# Side-chain requirements of a minibinder against a streptococcal DUF2004 protein

The surface covered by the binder consists mainly of β-strands and their adjoining loops, where hydrophobic side chains lie among charged ones. It belongs to a DUF2004 domain-containing protein from Streptococcus, and the binder is a helical protein of 63 residues.

Target sequence: MMREYKFDVHNEMYVAIPEEREKVCLALSDSLEVINEELTPSYKAKLDNLLDQSSVWYPKALEKIQEEFTGLAHARLLSIFILSEQRDVDLIFGLEFGLKEDSEHGRGLKFSLDSFEILEYGLGEVAYY

Starting binder sequence: RPAPVLVRQPELNRHQRNQLAFYLEQVSEEEIERYLREAEAGGYPDSAEVIRAALEKRRRERQ

In silico complex, binder last:
Amino acid sequence: MMREYKFDVHNEMYVAIPEEREKVCLALSDSLEVINEELTPSYKAKLDNLLDQSSVWYPKALEKIQEEFTGLAHARLLSIFILSEQRDVDLIFGLEFGLKEDSEHGRGLKFSLDSFEILEYGLGEVAYY
Amino acid sequence: RPAPVLVRQPELNRHQRNQLAFYLEQVSEEEIERYLREAEAGGYPDSAEVIRAALEKRRRERQ
């Protein structure tokens, strides 16, 4: 699927994934050089791959969150945060979830696109650091 | 119900804005109005911006 990436002044745009009813915020780190440069086809392809593969990483994220809660957790994906520069080989990304069970902190995960391995799990801030 | 710490933060990063907005979906319109007054009285523009947006969303959804 060919997508157009137009980030706003806060380095955000809204995207749809099948697993969520509402659009999700796709954001780039303020420290990344991509803000000041046109996105390369290779980088866009990585972003396309990320968004096309939500059927792989979204259930893994929910399963990880669910391990912490005895009842069904009510999680909603709020943000996908991109940590990787255009020249990086892998795309490292964070996922921030809102939870009704802990609406002040939520939960965050950090993933590798190449392996779909969870690199870190914790409170919502984990998605961004 | 006491206001969350995020209502009185001098600045909010992206994570904090998302969590405040999500928290506000879980509370009453009356509480949102109170939190807005607290953020405005205390001079917390980042928080006030998030809270105003939540209040507007809540009011639109009543229709």
């Amino acid at each position: 699927m060919m997508r157009e990436y137009k980030f706003d002044v806060h380095n955000e745009m809204y995207v749809a994934i099948p697993e969520e009813r509402e659009k999700v915020c796709l954001a780039l780190s303020d420290s990344l050089e991509v803000i000041n440069e046109e996105l390369t086809p290779s980088y866009k392809a990585k972003l396309d791959n990320l968004l096309d593969q939500s059927s792989v990483w979204y259930p893994k994220a929910l399963e990880k969150i669910q391990e912490e809660f005895t009842g069904l957790a009510h999680a909603r994906l709020l943000s996908i945060f991109i940590l990787s520069e255009q020249r990086d080989v892998d795309l490292i990304f964070g996922l921030e979830f809102g939870l009704k069970e802990d609406s002040e902190h939520g939960r965050g995960l950090k993933f590798s696109l190449d392996s779909f391995e969870i690199l870190e799990y914790g409170l919502g801030e984990v998605a961004y650091y | 119900r006491p206001a969350p710490v995020l209502v009185r933060q001098p600045e909010l990063n992206r994570h904090q804005r998302n969590q405040l907005a999500f928290y506000l979906e879980q509370v009453s319109e009356e509480e949102i109005e109170r939190y807005l007054r607290e953020a405005e009285a205390g001079g917390y523009p980042d928080s006030a911006e998030v809270i105003r947006a939540a209040l507007e969303k809540r009011r639109r959804e009543r229709q």

The starting design meets the target chiefly through its second helix, which reaches from Arg14, paired with target Glu12, to Glu25, paired with target Arg76. All structures and outcomes here are computed rather than measured, and real binding may differ. Each candidate is made from, and compared with, the best design so far, called the reference.

## 1. N18L/Y23Q

The N18L/Y23Q variant is predicted to bind more strongly and becomes the reference. In the second helix, Asn18 hydrogen-bonds to target Glu96 and Tyr128, whereas Leu18 rests against target Leu78. Gln23 gives up the tyrosine's contact with target Glu104 but bonds to the backbone of Ser103. Pairing two leucines plausibly buries hydrophobic surface, although this comparison cannot separate the mutations.

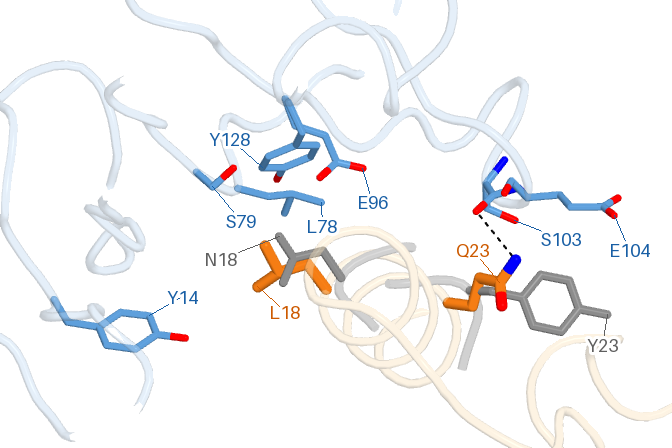
N18L/Y23Q near target Leu78, Glu96 and Ser103, with old side chains in gray, new ones in orange and target residues in blue. Dashes in these pictures mark polar contacts in a single prediction; the text goes by what most predictions agree on, which may be fewer bonds.

## 2. F22I/K57L

The F22I/K57L change seems to hurt predicted binding badly, leaving no reliable bound structure. In the reference, binder Phe22 lies against target Leu78, Gly98, Leu99, Lys100 and Ser103, while Lys57, in the fourth helix, pairs with target Glu22. Isoleucine may cover this patch less well than a flat ring, but losing the salt bridge could also matter.

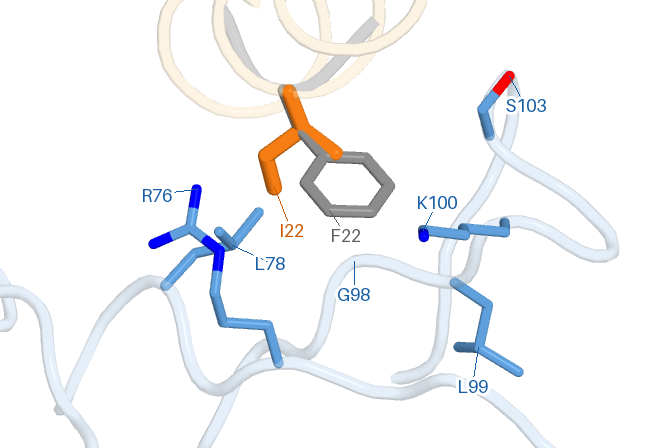
F22I laid onto the reference pose, beside target Leu78, Gly98 and Leu99.

## 3. Q19N/F22H

Evaluated computationally, Q19N/F22H greatly weakens binding, and the binder cannot be placed with confidence. Asparagine is one methylene shorter than Gln19 and may fall short of its hydrogen-bond partner, target Glu96. Histidine offers a smaller, more polar ring than Phe22 to the patch around target Leu78. Either could be responsible.

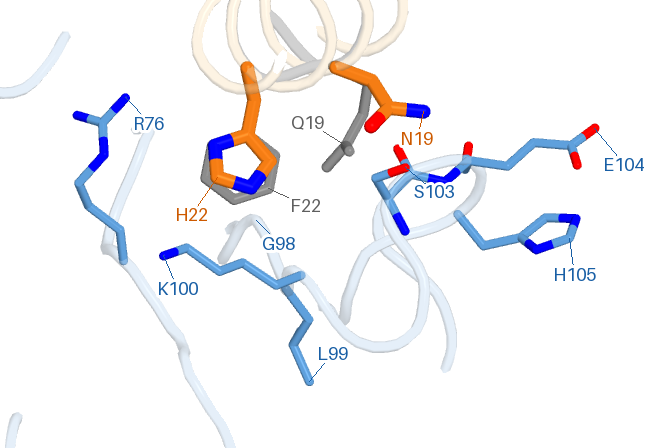
Q19N/F22H laid onto the reference pose, near target Gly98, Ser103 and His105.

## 4. L18E

On the modelled evidence, L18E is a large loss for binding. No dependable complex emerges. The likely cause is that a carboxylate, which is costly to remove from water, replaces the hydrocarbon touching target Leu78.

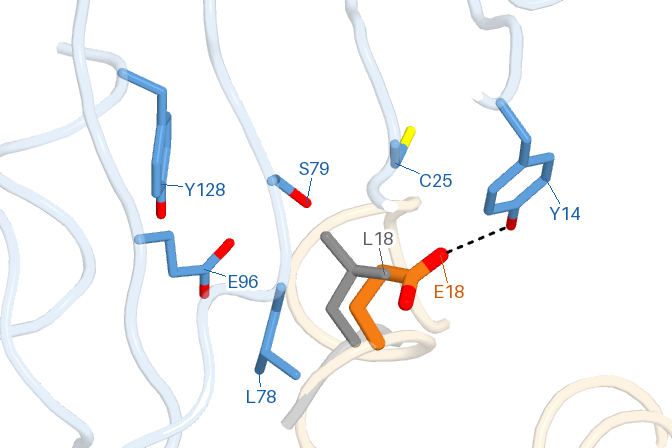
L18E among target Tyr14, Leu78 and Glu96.

## 5. Q19F/E25I

For Q19F/E25I, the predicted outcome is a steep loss of affinity, with the binding geometry left uncertain. Phenylalanine cannot reproduce the hydrogen bond from Gln19 to target Glu96, nor isoleucine the salt bridge from Glu25 to target Arg76. Two charged target residues thus lose polar partners, and the cost of each is unknown.

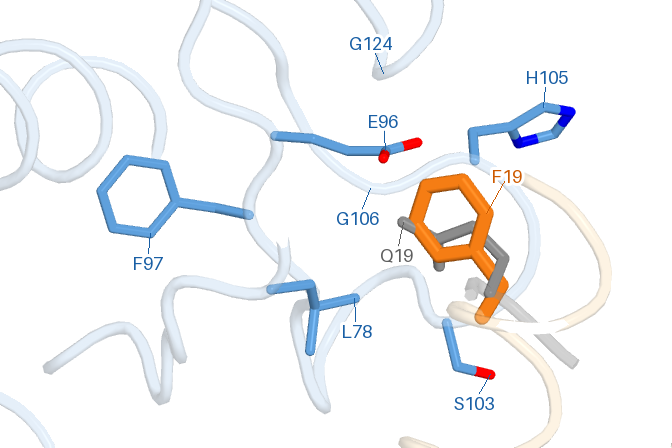
Q19F beside target Glu96, His105 and Gly106.

## 6. R14D/Q23Y

The R14D/Q23Y variant is expected to bind more strongly and is carried forward. Tyr23 returns, packing against target Ser103 without the glutamine's hydrogen bond. Early in the second helix, Arg14 forms a salt bridge with target Glu12 and bonds to the backbone of His10. Asp14 instead bonds through its own backbone to target Glu12 and touches Tyr14 and Cys25.

The binder also shifts: its Asn13 meets target His10 and Glu12, and its His15 leaves target Glu96 and Gly124 to form a backbone hydrogen bond with Glu12. This seating may outweigh the repulsion expected between the new aspartate and target Asp8 and Glu12.

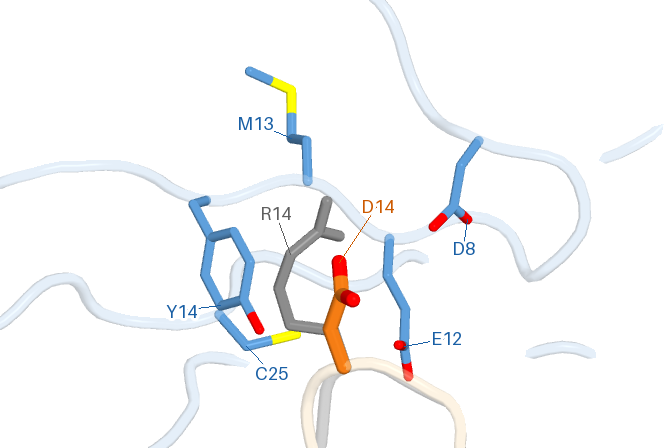
R14D near target Asp8, Glu12 and Tyr14, with the old binder laid onto the new pose.

## 7. L18M/Q19M

The L18M/Q19M change appears to hurt modelled binding. Met18 keeps the leucine's contacts with target Tyr14, Cys25 and Leu78 but loses Val24. Met19 touches target Leu78 and Glu96 without the glutamine's hydrogen bond, and binder His15 parts from target Cys25. The missing bond or the greater flexibility of methionine could account for the decline.

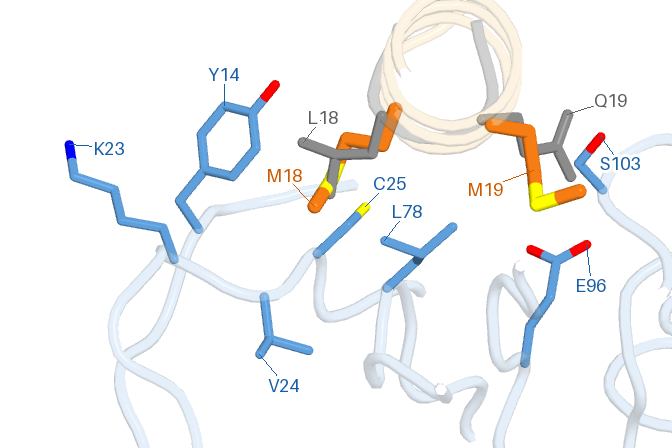
L18M/Q19M with target Tyr14, Val24, Leu78 and Glu96.

## 8. L18A

When modelled, L18A sharply reduces binding and gives no trustworthy arrangement of the two chains. Binder Leu18 spans target Tyr14, Val24, Cys25 and Leu78, and a lone methyl group probably leaves this hydrophobic patch unfilled.

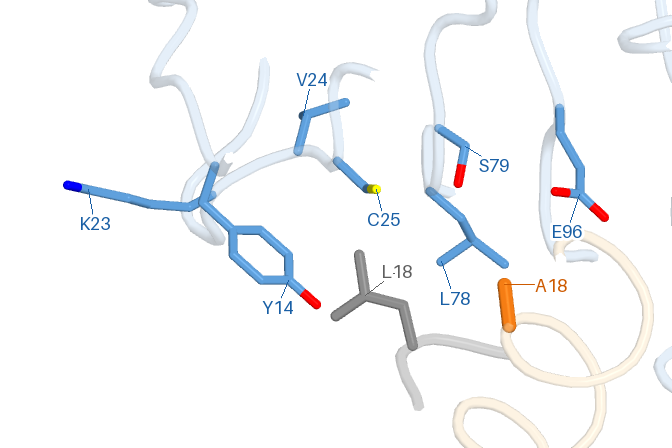
L18A facing target Tyr14, Val24, Cys25 and Leu78.

## 9. F22M/E25V

Judged by the prediction, F22M/E25V is a major loss for binding, with no settled placement on the target. Methionine replaces the rigid ring lying on target Arg76, Leu78, Gly98 and Leu99, while valine removes the salt bridge to the same arginine. Either change, or both, may loosen this end of the helix.

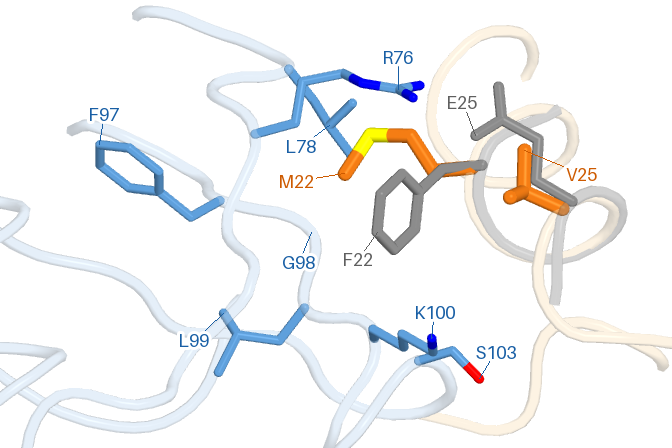
F22M/E25V laid onto the reference pose, beside target Arg76, Leu78 and Leu99.

## 10. D14W/F22H

The computed result for D14W/F22H is a large drop in affinity, and the new contacts cannot be assigned reliably. Tryptophan may be too bulky where Asp14 meets target Glu12, Tyr14 and Cys25. However, the candidate also gives up binder Phe22, as do three earlier candidates that fare similarly.

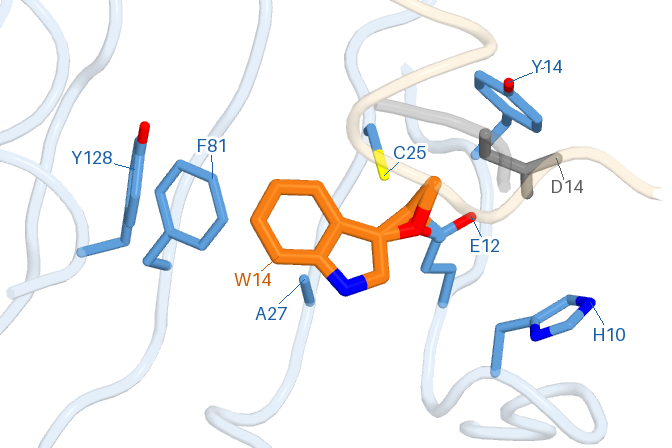
D14W among target Glu12, Tyr14 and Cys25.

## 11. Q19R

The Q19R variant is predicted to bind more tightly and becomes the reference. The hydrogen bond from Gln19 to target Glu96 gives way to a salt bridge. Arginine's reach and positive charge appear to suit this acidic strand residue.

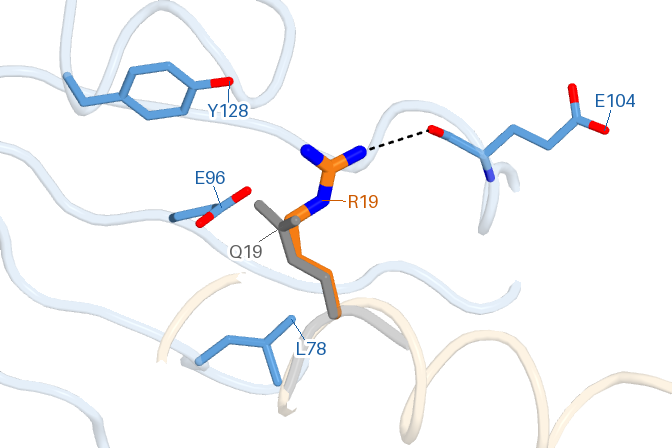
Q19R beside target Leu78, Glu96 and Glu104.

## 12. D14R

The D14R change seems to hurt computed binding severely, even though it restores a salt bridge with target Glu12. The binder shifts, its residues 14 and 15 lose their backbone hydrogen bonds to that glutamate, and its Asn13 leaves target His10 and Glu12. Close seating of the backbone apparently matters more here than matching charges.

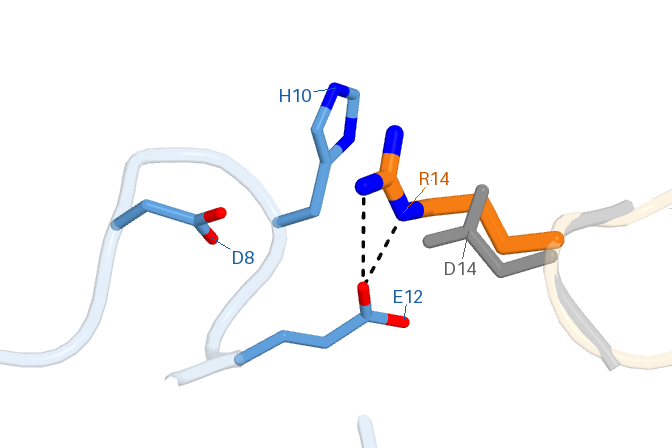
D14R near target Asp8, His10 and Glu12, with the old binder laid onto the new pose.

## 13. D14E

In the calculation, D14E neither helps nor hurts binding appreciably, so Asp14 stays. Glu14 keeps the backbone bond to target Glu12 and adds a hydrogen bond to target Tyr14, while remaining near the like charge of Asp8. Both acids seem compatible with the same seating.

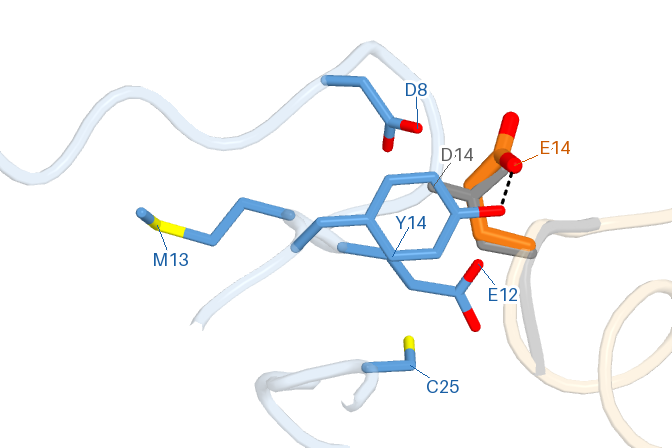
D14E with target Asp8, Glu12 and Tyr14.

## 14. N13D/L18S

As modelled, N13D/L18S is a heavy loss for binding and yields no credible complex. Serine is small and polar where Leu18 covers target Tyr14, Val24, Cys25 and Leu78, which may suffice given the result for alanine. Asp13, in the loop before the second helix, could add repulsion from target Glu12.

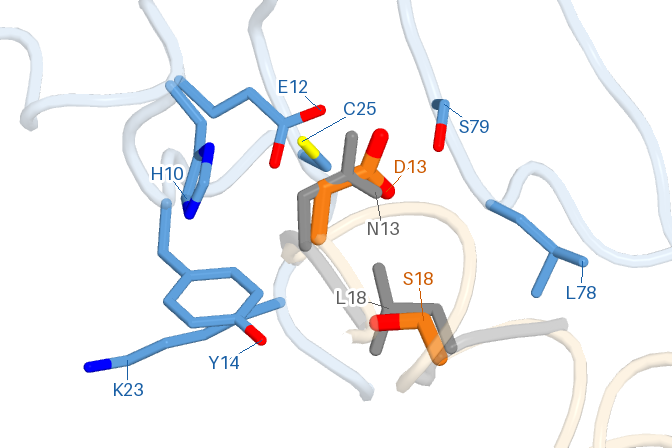
N13D/L18S laid onto the reference pose, near target His10, Glu12, Tyr14 and Leu78.

## 15. L18H

For L18H, the prediction is a large loss of affinity, with the binder's position unresolved. Histidine supplies bulk, but its flat, polar ring is probably a poor match for the patch around target Cys25 and Leu78. Size alone does not appear sufficient.

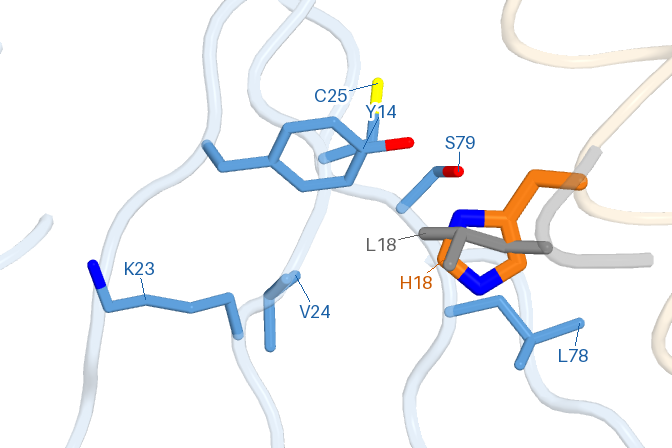
L18H facing target Tyr14, Cys25 and Leu78.

## 16. R19Y

The R19Y variant is expected to bind more strongly and becomes the reference. Tyr19 gives up the salt bridge but packs against target Glu96 and His105, and hydrogen-bonds to the backbone of the target loop at Glu104, His105 and Gly106. Binder Pro2, Ala3 and Pro4 also engage this loop, although binder Leu18 loses target Val24. A ring tipped with a hydroxyl plausibly suits the site by combining packing with polar bonding.

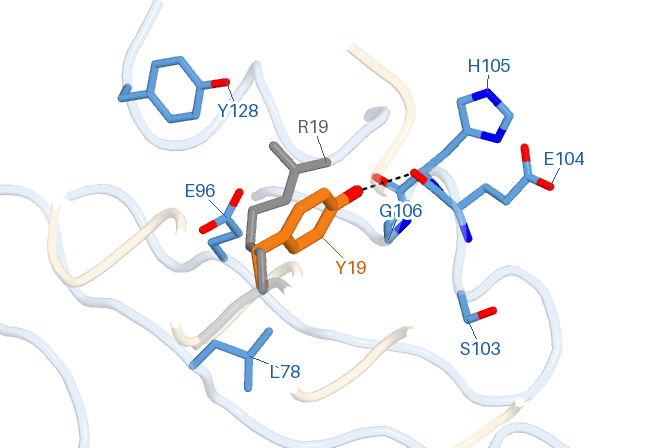
R19Y beside target Glu96, Glu104, His105 and Gly106.

## 17. N13L

The N13L change seems to do little to predicted binding and is not retained. Leu13 keeps the asparagine's contact with target His10 but not with Glu12, which also loses a hydrogen bond from binder His15. New contacts from binder Pro2 to target Glu104 and from binder Tyr19 to target Leu78 may compensate.

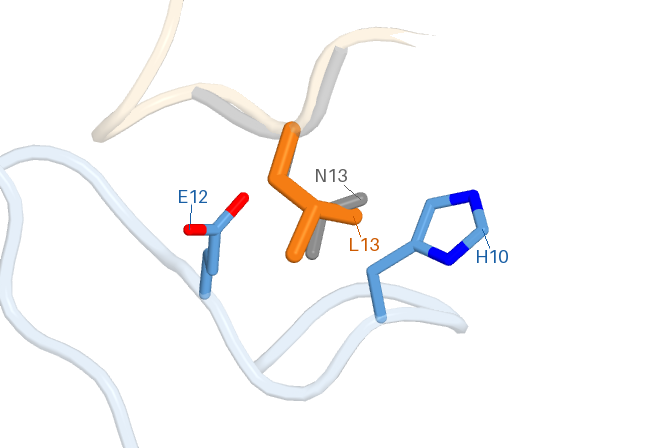
N13L beside target His10 and Glu12.

## 18. H15N/Q26H

Evaluated by prediction, H15N/Q26H markedly impairs binding, and no convincing interface forms. In the reference, His15 bonds to target Glu12 and lies against Cys25 and Phe81, while binder Gln26 touches target Lys100 and Ser103. Asparagine may lack the ring's packing surface, and histidine the glutamine's flexibility, but neither is tested alone.

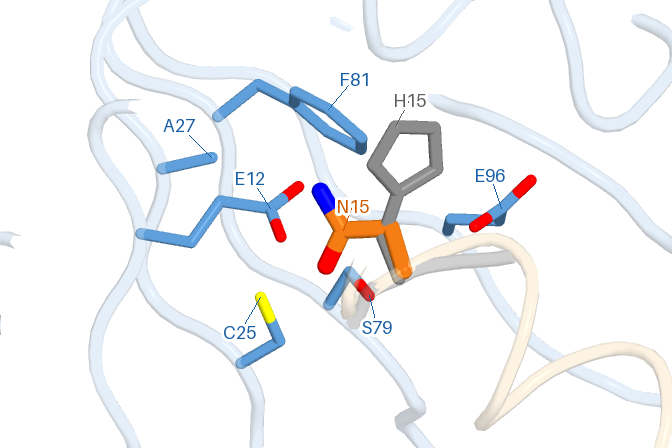
H15N laid onto the reference pose, near target Glu12, Cys25 and Phe81.

## 19. P4H

On the computed evidence, P4H is essentially neutral for binding, and Pro4 stays. In the first helix, His4 preserves the proline's contact with target Glu104 and adds side-chain and backbone hydrogen bonds to it. Other contacts come and go, including the loss of the bond from binder His15 to target Glu12, so the contacts give no clear account of the result.

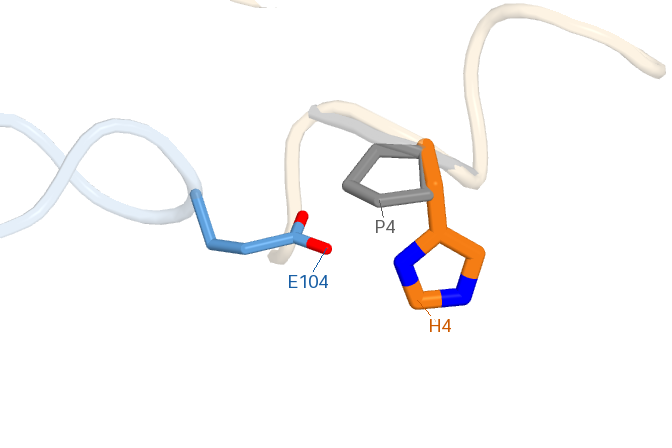
P4H beside target Glu104.

## The final design and the preferences of the target

The best design is candidate 16, which differs from the start by R14D/N18L/Q19Y. It is predicted to bind far better than the start, and its interface is modelled with confidence.

Final binder sequence: RPAPVLVRQPELNDHQRLYLAFYLEQVSEEEIERYLREAEAGGYPDSAEVIRAALEKRRRERQ

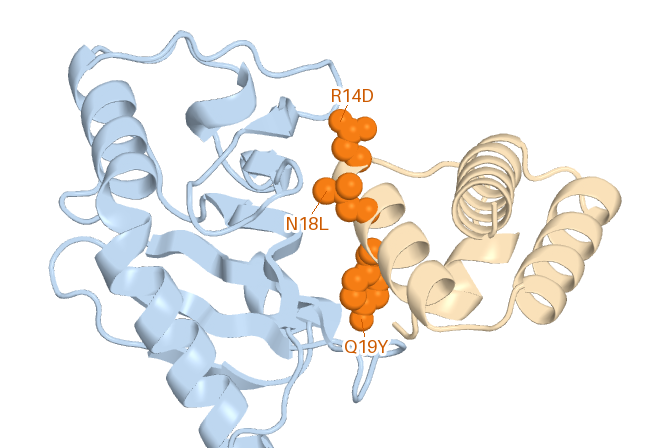
The final complex, with the target in pale blue, the binder in pale orange and the R14D/N18L/Q19Y side chains as orange spheres.

The predictions favor an interface carried by the binder's second helix, with the clearest evidence at three positions. Position 18 prefers leucine against target Tyr14, Cys25 and Leu78, and small, polar or charged replacements are best avoided. Position 19 prefers a side chain able to make polar bonds near target Glu96, with arginine ahead of glutamine and tyrosine, which reaches the neighboring loop backbone, ahead of both. Position 14 prefers aspartate or glutamate, with its backbone bonded to target Glu12, and disfavors arginine despite the acidic surroundings.

Binder His15, Phe22, Glu25 and Gln26 are changed only in paired mutations, so their individual importance is less certain, while positions 4 and 13 tolerate the one substitution tested alone at each. On balance, the predictions favor keeping histidine against target Glu12 and Phe81, an acid opposite Arg76, glutamine beside Lys100, and a nonpolar aromatic ring over Leu78, Gly98 and Leu99.